Single and paired changes in a minibinder against a Pelistega ratti nucleotidyltransferase

The binder covered a surface of the Pelistega ratti nucleotidyltransferase made up of a helix bearing aromatic and polar side chains, a short strand and the neighbouring loops. Computation, not experiment, supplied every structure and decided whether each change strengthened binding, weakened it or left it alone.

Target sequence: MRPSELLLQYKEDIKVIFVKYPHIKSPHIFGSVCDGSDEEGSDIDFLVYPDRGVTYFDIAELQSDLENLLQCRVDITTHRGLPNQWRDKIIHHAVLL

Starting minibinder, 86 residues: MSALEILKEVIKKFKGFDLEEELEIGKEMAEIVKKNPRKKRILKDKAEYVMREIKNGNIEVDEENPDYIIDLLLMAHLLEEDEKKQ

This is the structural model for those sequences.
Amino acid sequence: MRPSELLLQYKEDIKVIFVKYPHIKSPHIFGSVCDGSDEEGSDIDFLVYPDRGVTYFDIAELQSDLENLLQCRVDITTHRGLPNQWRDKIIHHAVLL
Amino acid sequence: MSALEILKEVIKKFKGFDLEEELEIGKEMAEIVKKNPRKKRILKDKAEYVMREIKNGNIEVDEENPDYIIDLLLMAHLLEEDEKKQ
């Protein structure tokens, strides 16, 4: 099943997972899922805006929960973790969940 | 560049944190991730990403929230040291 289909099928379950992480805000998707170039086996790219004090340990726990649900590799990128040269472009095209 | 070398550079930029406290947090986190293979994979991959992008100048440490990176790099260093000393 393609990542774009998984996102549609599990949309409500994904939202339930994010409720567990109230300090990790504004989940967006970006990458191949957004332009329809996703293929079976592609990663699912999430962009999030964590509050101060959130660590990569918190991000890893969220990523693990999403991978468990979707049975697909997930990559969670933070706004601070976006490379400078691509930050504005990715944020502009990212789609809010 | 190793996790320790990058960590030394990050520490130079952020002088307001308690290094002893952060080291203890890093040790605790390293022990936790050793028991969870999925989280260990995820955190090692993120540490490798962060180290590469800092080395290449593509991301910078945010002085307003340096703990975001410091704990990750401390954990990675401690895991590498444990693996090498075996």

Each candidate was made from the best design so far, called the parent sequence, and compared with it.

The first candidate carried I42V, and computed binding went down sharply. In the binder's third helix, Ile42 had rested against target Ala60, Gln63 and Ser64. Valine is only one carbon smaller, yet no reliable complex was modelled, which suggested that the fit needed isoleucine's full reach.

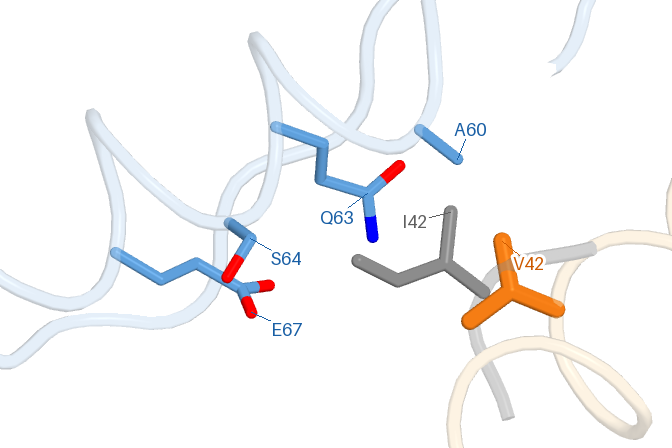
I42V near target Ala60, Gln63 and Ser64, with the old side chain gray, the new one orange and target residues blue. Each close-up shows one of several predicted models, with close polar atoms joined by dashes; the text counts only contacts that most of the models share.

M75N was predicted to be very harmful. Met75, in the binder's fourth helix, had lain against target Phe57. Short, polar asparagine probably covered that ring poorly, although the candidate's placement was too uncertain to show this.

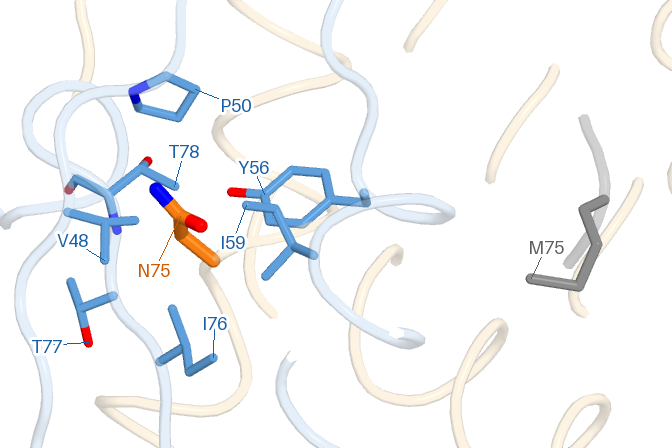
M75N overlaid on the parent's pose, near target Tyr56, Ile59 and Ile76.

With G57T, computed binding fell steeply and no dependable pose emerged. Gly57, in the binder's loop, had only grazed target Asn84, so contacts explained little. The loop may have needed a backbone shape that glycine adopts more easily than threonine.

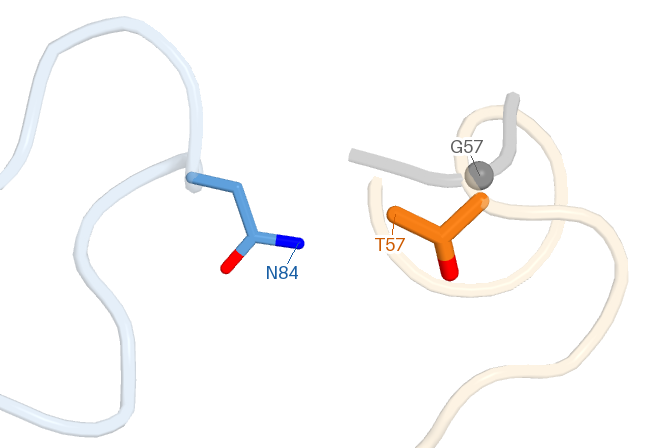
G57T overlaid on the parent's pose, beside target Asn84.

The change K46F was predicted to do great harm. From the binder's third helix, Lys46 had touched target Tyr56, formed a salt bridge with Asp75 and hydrogen-bonded to Gln63 and the Ile76 backbone. Phenylalanine can make none of those polar links, a likely reason that no convincing complex formed.

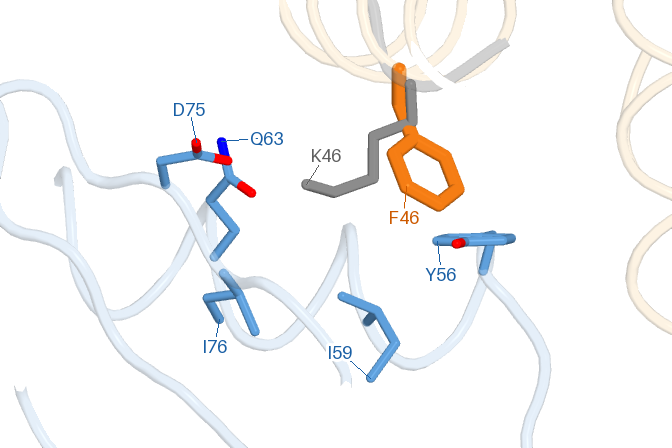
K46F overlaid on the parent's pose, among target Tyr56, Gln63, Asp75 and Ile76.

N58I sent computed binding far down. The binder's loop residue Asn58 had leaned on target Pro83 and shared a backbone hydrogen bond with Asn84. Isoleucine has the same backbone groups, but its branched side chain may have distorted the loop. Its own contacts could not be established.

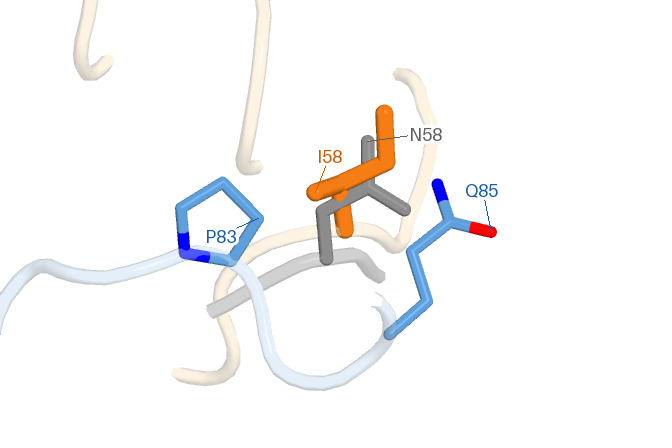
N58I beside target Pro83 and Gln85.

Together, L43A and I69V were predicted to be severely harmful, leaving the pose unresolved. Binder Leu43, in the third helix, had covered target Tyr56, Phe57 and Ala60, whereas binder Ile69, in the fourth, had only brushed Tyr56. Lost leucine packing was a plausible cause, but neither change was tested alone.

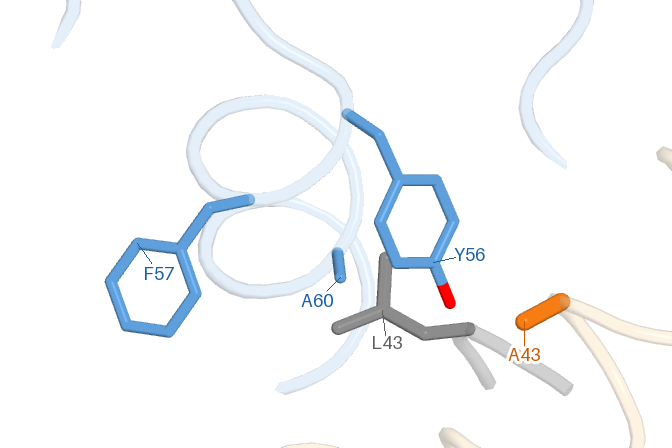
L43A facing target Tyr56, Phe57 and Ala60.

For the E53Y candidate, computed binding went down. In the binder's third helix, Glu53 had skimmed target Pro83, and tyrosine merely skimmed target Trp86 instead. Binder Tyr49 gained packing against Pro83, so the contacts did not explain the decline.

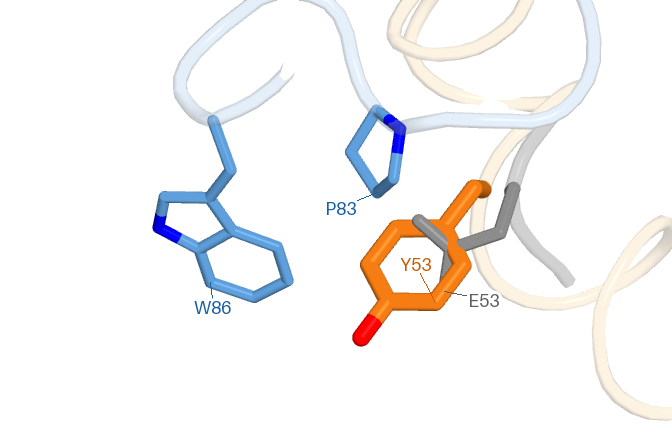
E53Y near target Pro83 and Trp86.

E64A was predicted to be very harmful, and gave no trustworthy complex. Glu64, in the binder's loop, had hydrogen-bonded to target Arg52 through its backbone, which alanine retains. The loss may instead have reflected removing a negative charge near target Arg52 and Arg80.

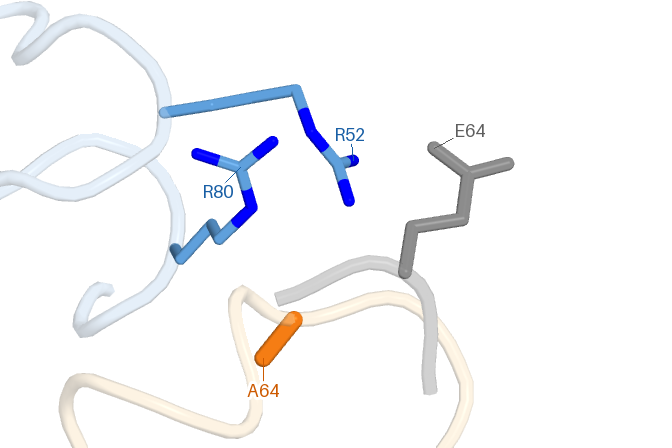
E64A overlaid on the parent's pose, with target Arg52 and Arg80.

D62N lowered computed binding. The binder's loop residue Asp62 had formed a salt bridge with target Arg80, while asparagine, similar in shape but neutral, kept no lasting contact. Charge therefore seemed to matter here. Binder Tyr49 and Tyr68 also lost contacts with target Gly81 and Val54, respectively.

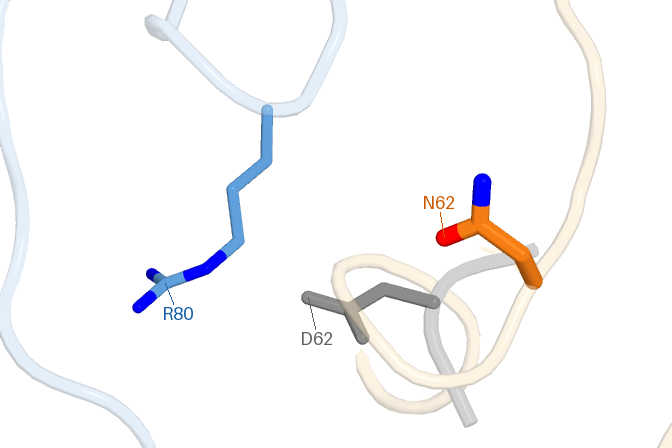
D62N beside target Arg80.

M29H was predicted to be helpful. In the binder's second helix, histidine lay against target Phe57 as methionine had. Elsewhere, binder Lys39 gained a salt bridge with target Glu61, and binder Asp71 met target Thr55. A ring facing Phe57 may have seated the helices better. This candidate replaced the starting design as the parent sequence.

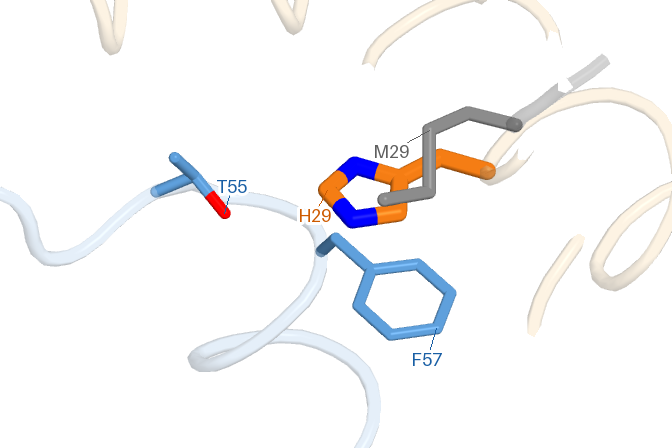
M29H near target Thr55 and Phe57.

When E21K and D67K were introduced together, computed binding went up. Binder position 21, in the second helix, made no stable target contact before or after. In the fourth helix, Lys67 settled against target Gly53, which aspartate had hardly reached. Longer reach or the more positive overall charge may have helped, but the two changes were not separated. Both joined M29H in the parent sequence.

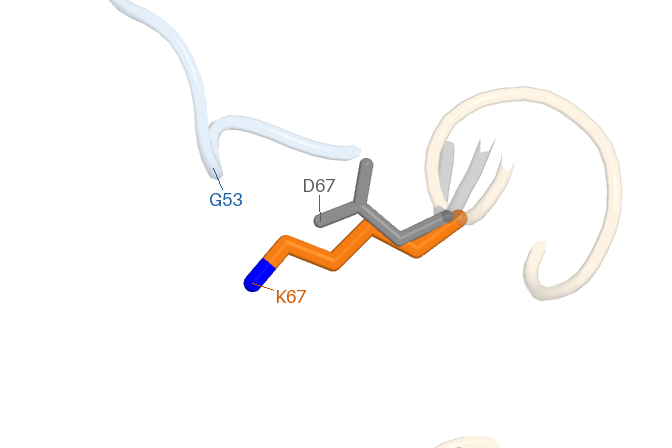
D67K beside target Gly53.

The pair I59Y and N65Y was predicted to be harmless, with computed binding about level. Both binder loop positions went from glancing to closer contact: Tyr59 met target Gly81, while Tyr65 lay against target Arg52 and Gly53 and hydrogen-bonded to the latter's backbone. However, binder Asn58 lost its backbone bond with target Asn84, perhaps cancelling the gains. Neither change was kept.

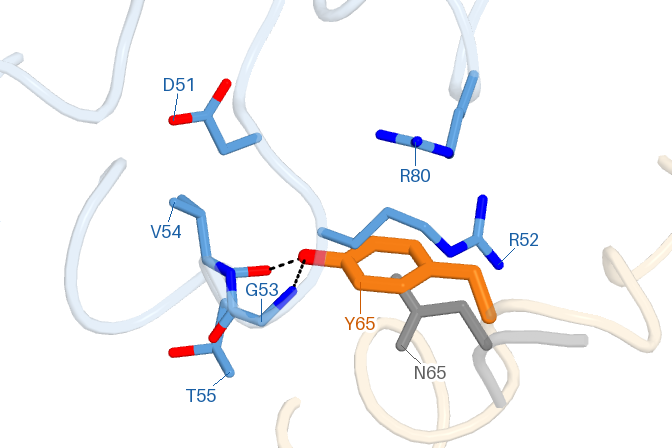
N65Y near target Arg52, Gly53 and Arg80.

Y68I raised computed binding. In the binder's fourth helix, Tyr68 had contacted target Val54, Thr55 and Tyr56 and hydrogen-bonded to Thr78. Isoleucine kept only Thr55 and Tyr56, while binder Lys67 gained packing against Thr55. The smaller hydrophobic side chain may have let the helix sit more snugly, outweighing the lost bond. The change entered the parent sequence.

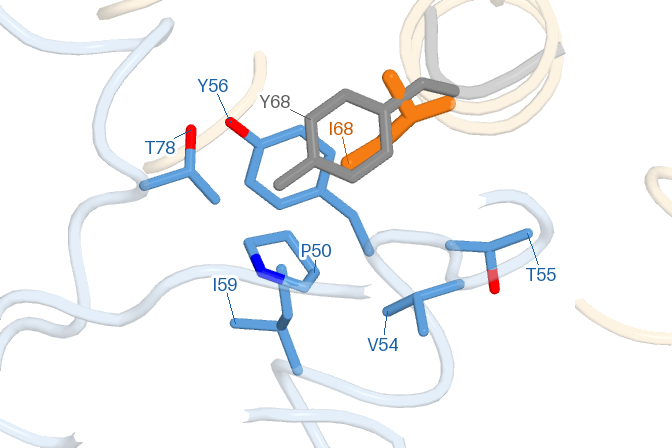
Y68I among target Val54, Thr55, Tyr56 and Thr78.

Y49P was predicted to be highly harmful. Binder Tyr49 had hydrogen-bonded to the backbone of target Gly81, whereas proline made no persistent contact. Binder Arg38 and Lys46 also lost hydrogen bonds to target Ser64 and Gln63, respectively. Lacking a backbone amide hydrogen, proline probably disturbed the third helix, which carried all three binder residues.

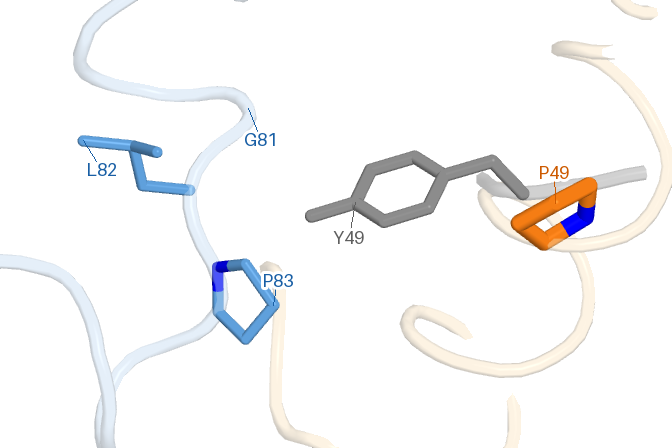
Y49P near target Gly81, Leu82 and Pro83.

Computed binding dropped a long way with I42T. Threonine only brushed target Tyr56 and Gln63 in place of isoleucine's packing on the target helix. Despite some new contacts elsewhere, binder Ile32 and Val33 left target Phe57, and binder Arg38 came near the like-charged target Arg73. Since nonpolar valine had also fared badly, reduced size was a likelier common cause than polarity.

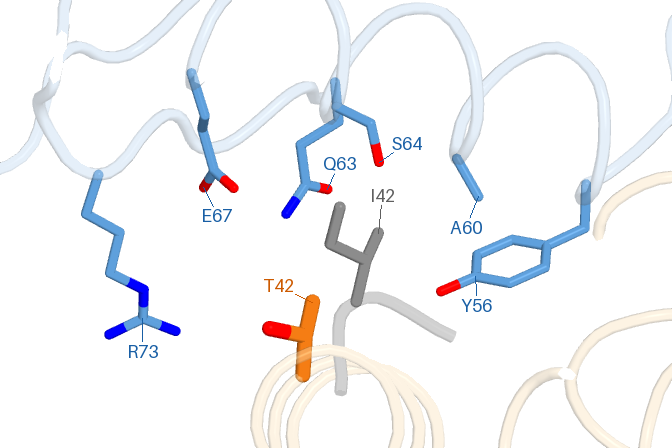
I42T among target Tyr56, Ala60, Gln63 and Ser64.

The next change, L72Y, was predicted to be very harmful. Both side chains reached target Tyr56 from the binder's fourth helix, but the surroundings shifted. Binder His29 now contacted Tyr56 while binder Lys46 lost it, and binder Arg38 and Lys39 lost links to target Asn68 and Ser64, respectively. The larger ring probably crowded the site.

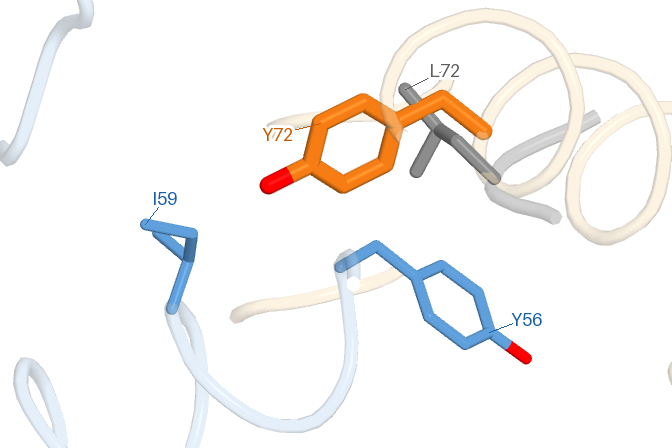
L72Y beside target Tyr56 and Ile59.

E60I brought computed binding down. Binder Glu60 had only lightly touched target Asn84 and Arg87, and isoleucine grazed Asn84 alone, so the effect was probably indirect, through the loop. Binder Glu64 gained a salt bridge with target Arg80, but binder Asp62 lost its packing there, and contacts with target Asn68 and Thr55 were also lost.

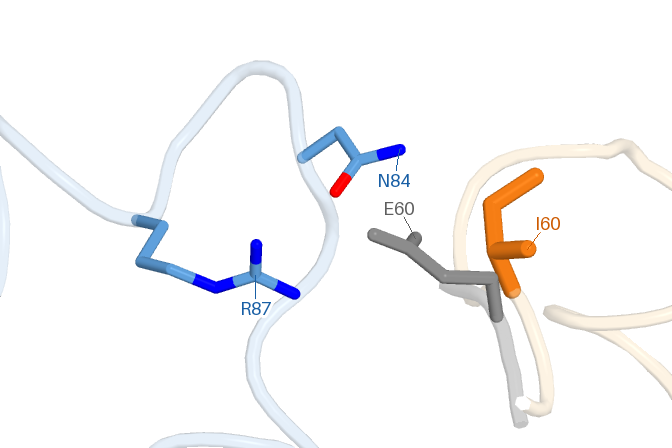
E60I near target Asn84 and Arg87.

I59E was predicted to be strongly harmful, and the binder could not be placed with confidence. In this parent sequence, loop residue Ile59 had rested on target Gly81. Tyrosine had been tolerated here alongside N65Y, suggesting that the site accepted a largely nonpolar side chain but not a negative charge.

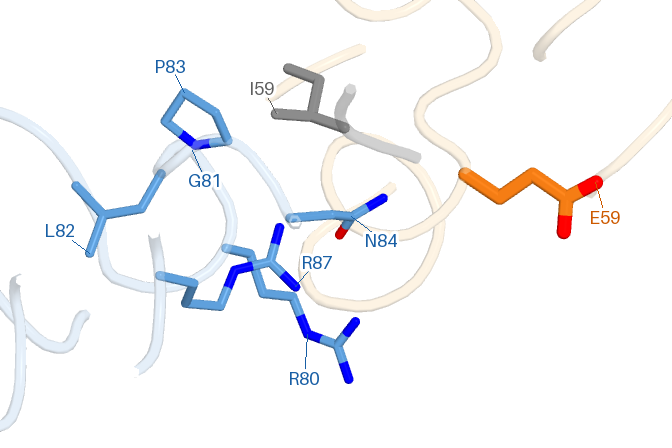
I59E overlaid on the parent's pose, near target Arg80, Gly81 and Pro83.

The best design was therefore the Y68I candidate, carrying E21K, M29H, D67K and Y68I. Its computed binding was far above that of the starting design, and its interface was modelled with confidence.

Final sequence: MSALEILKEVIKKFKGFDLEKELEIGKEHAEIVKKNPRKKRILKDKAEYVMREIKNGNIEVDEENPKIIIDLLLMAHLLEEDEKKQ

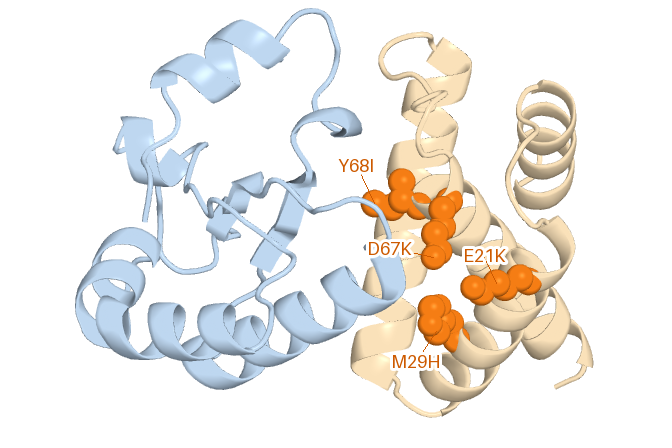
The final complex, with the target pale blue, the binder pale orange and the changed side chains as orange spheres.

The predictions favored a binder that covered target Tyr56 and Phe57 with closely sized side chains. Binder Leu43, Val50, Ile68 and Leu72 met Tyr56, binder His29, Ile32, Val33 and Met75 met Phe57, and binder Ile42 fitted further along the target helix. Histidine was preferred to methionine at binder position 29, and isoleucine to tyrosine at 68.

Around that patch they favored complementary charges: binder Lys46 against target Asp75, binder Arg38 and Arg41 against target Glu67, binder Lys39 against target Glu61, and binder Asp62 and Glu64 against target Arg80 and Arg52. In the binder, they disfavored shortening Ile42, replacing Met75 with a small polar residue, putting a ring at 46 or 72, and placing proline at 49. The loop was predicted to do best when it kept Gly57, Asn58 and its acidic residues, with no negative charge at position 59.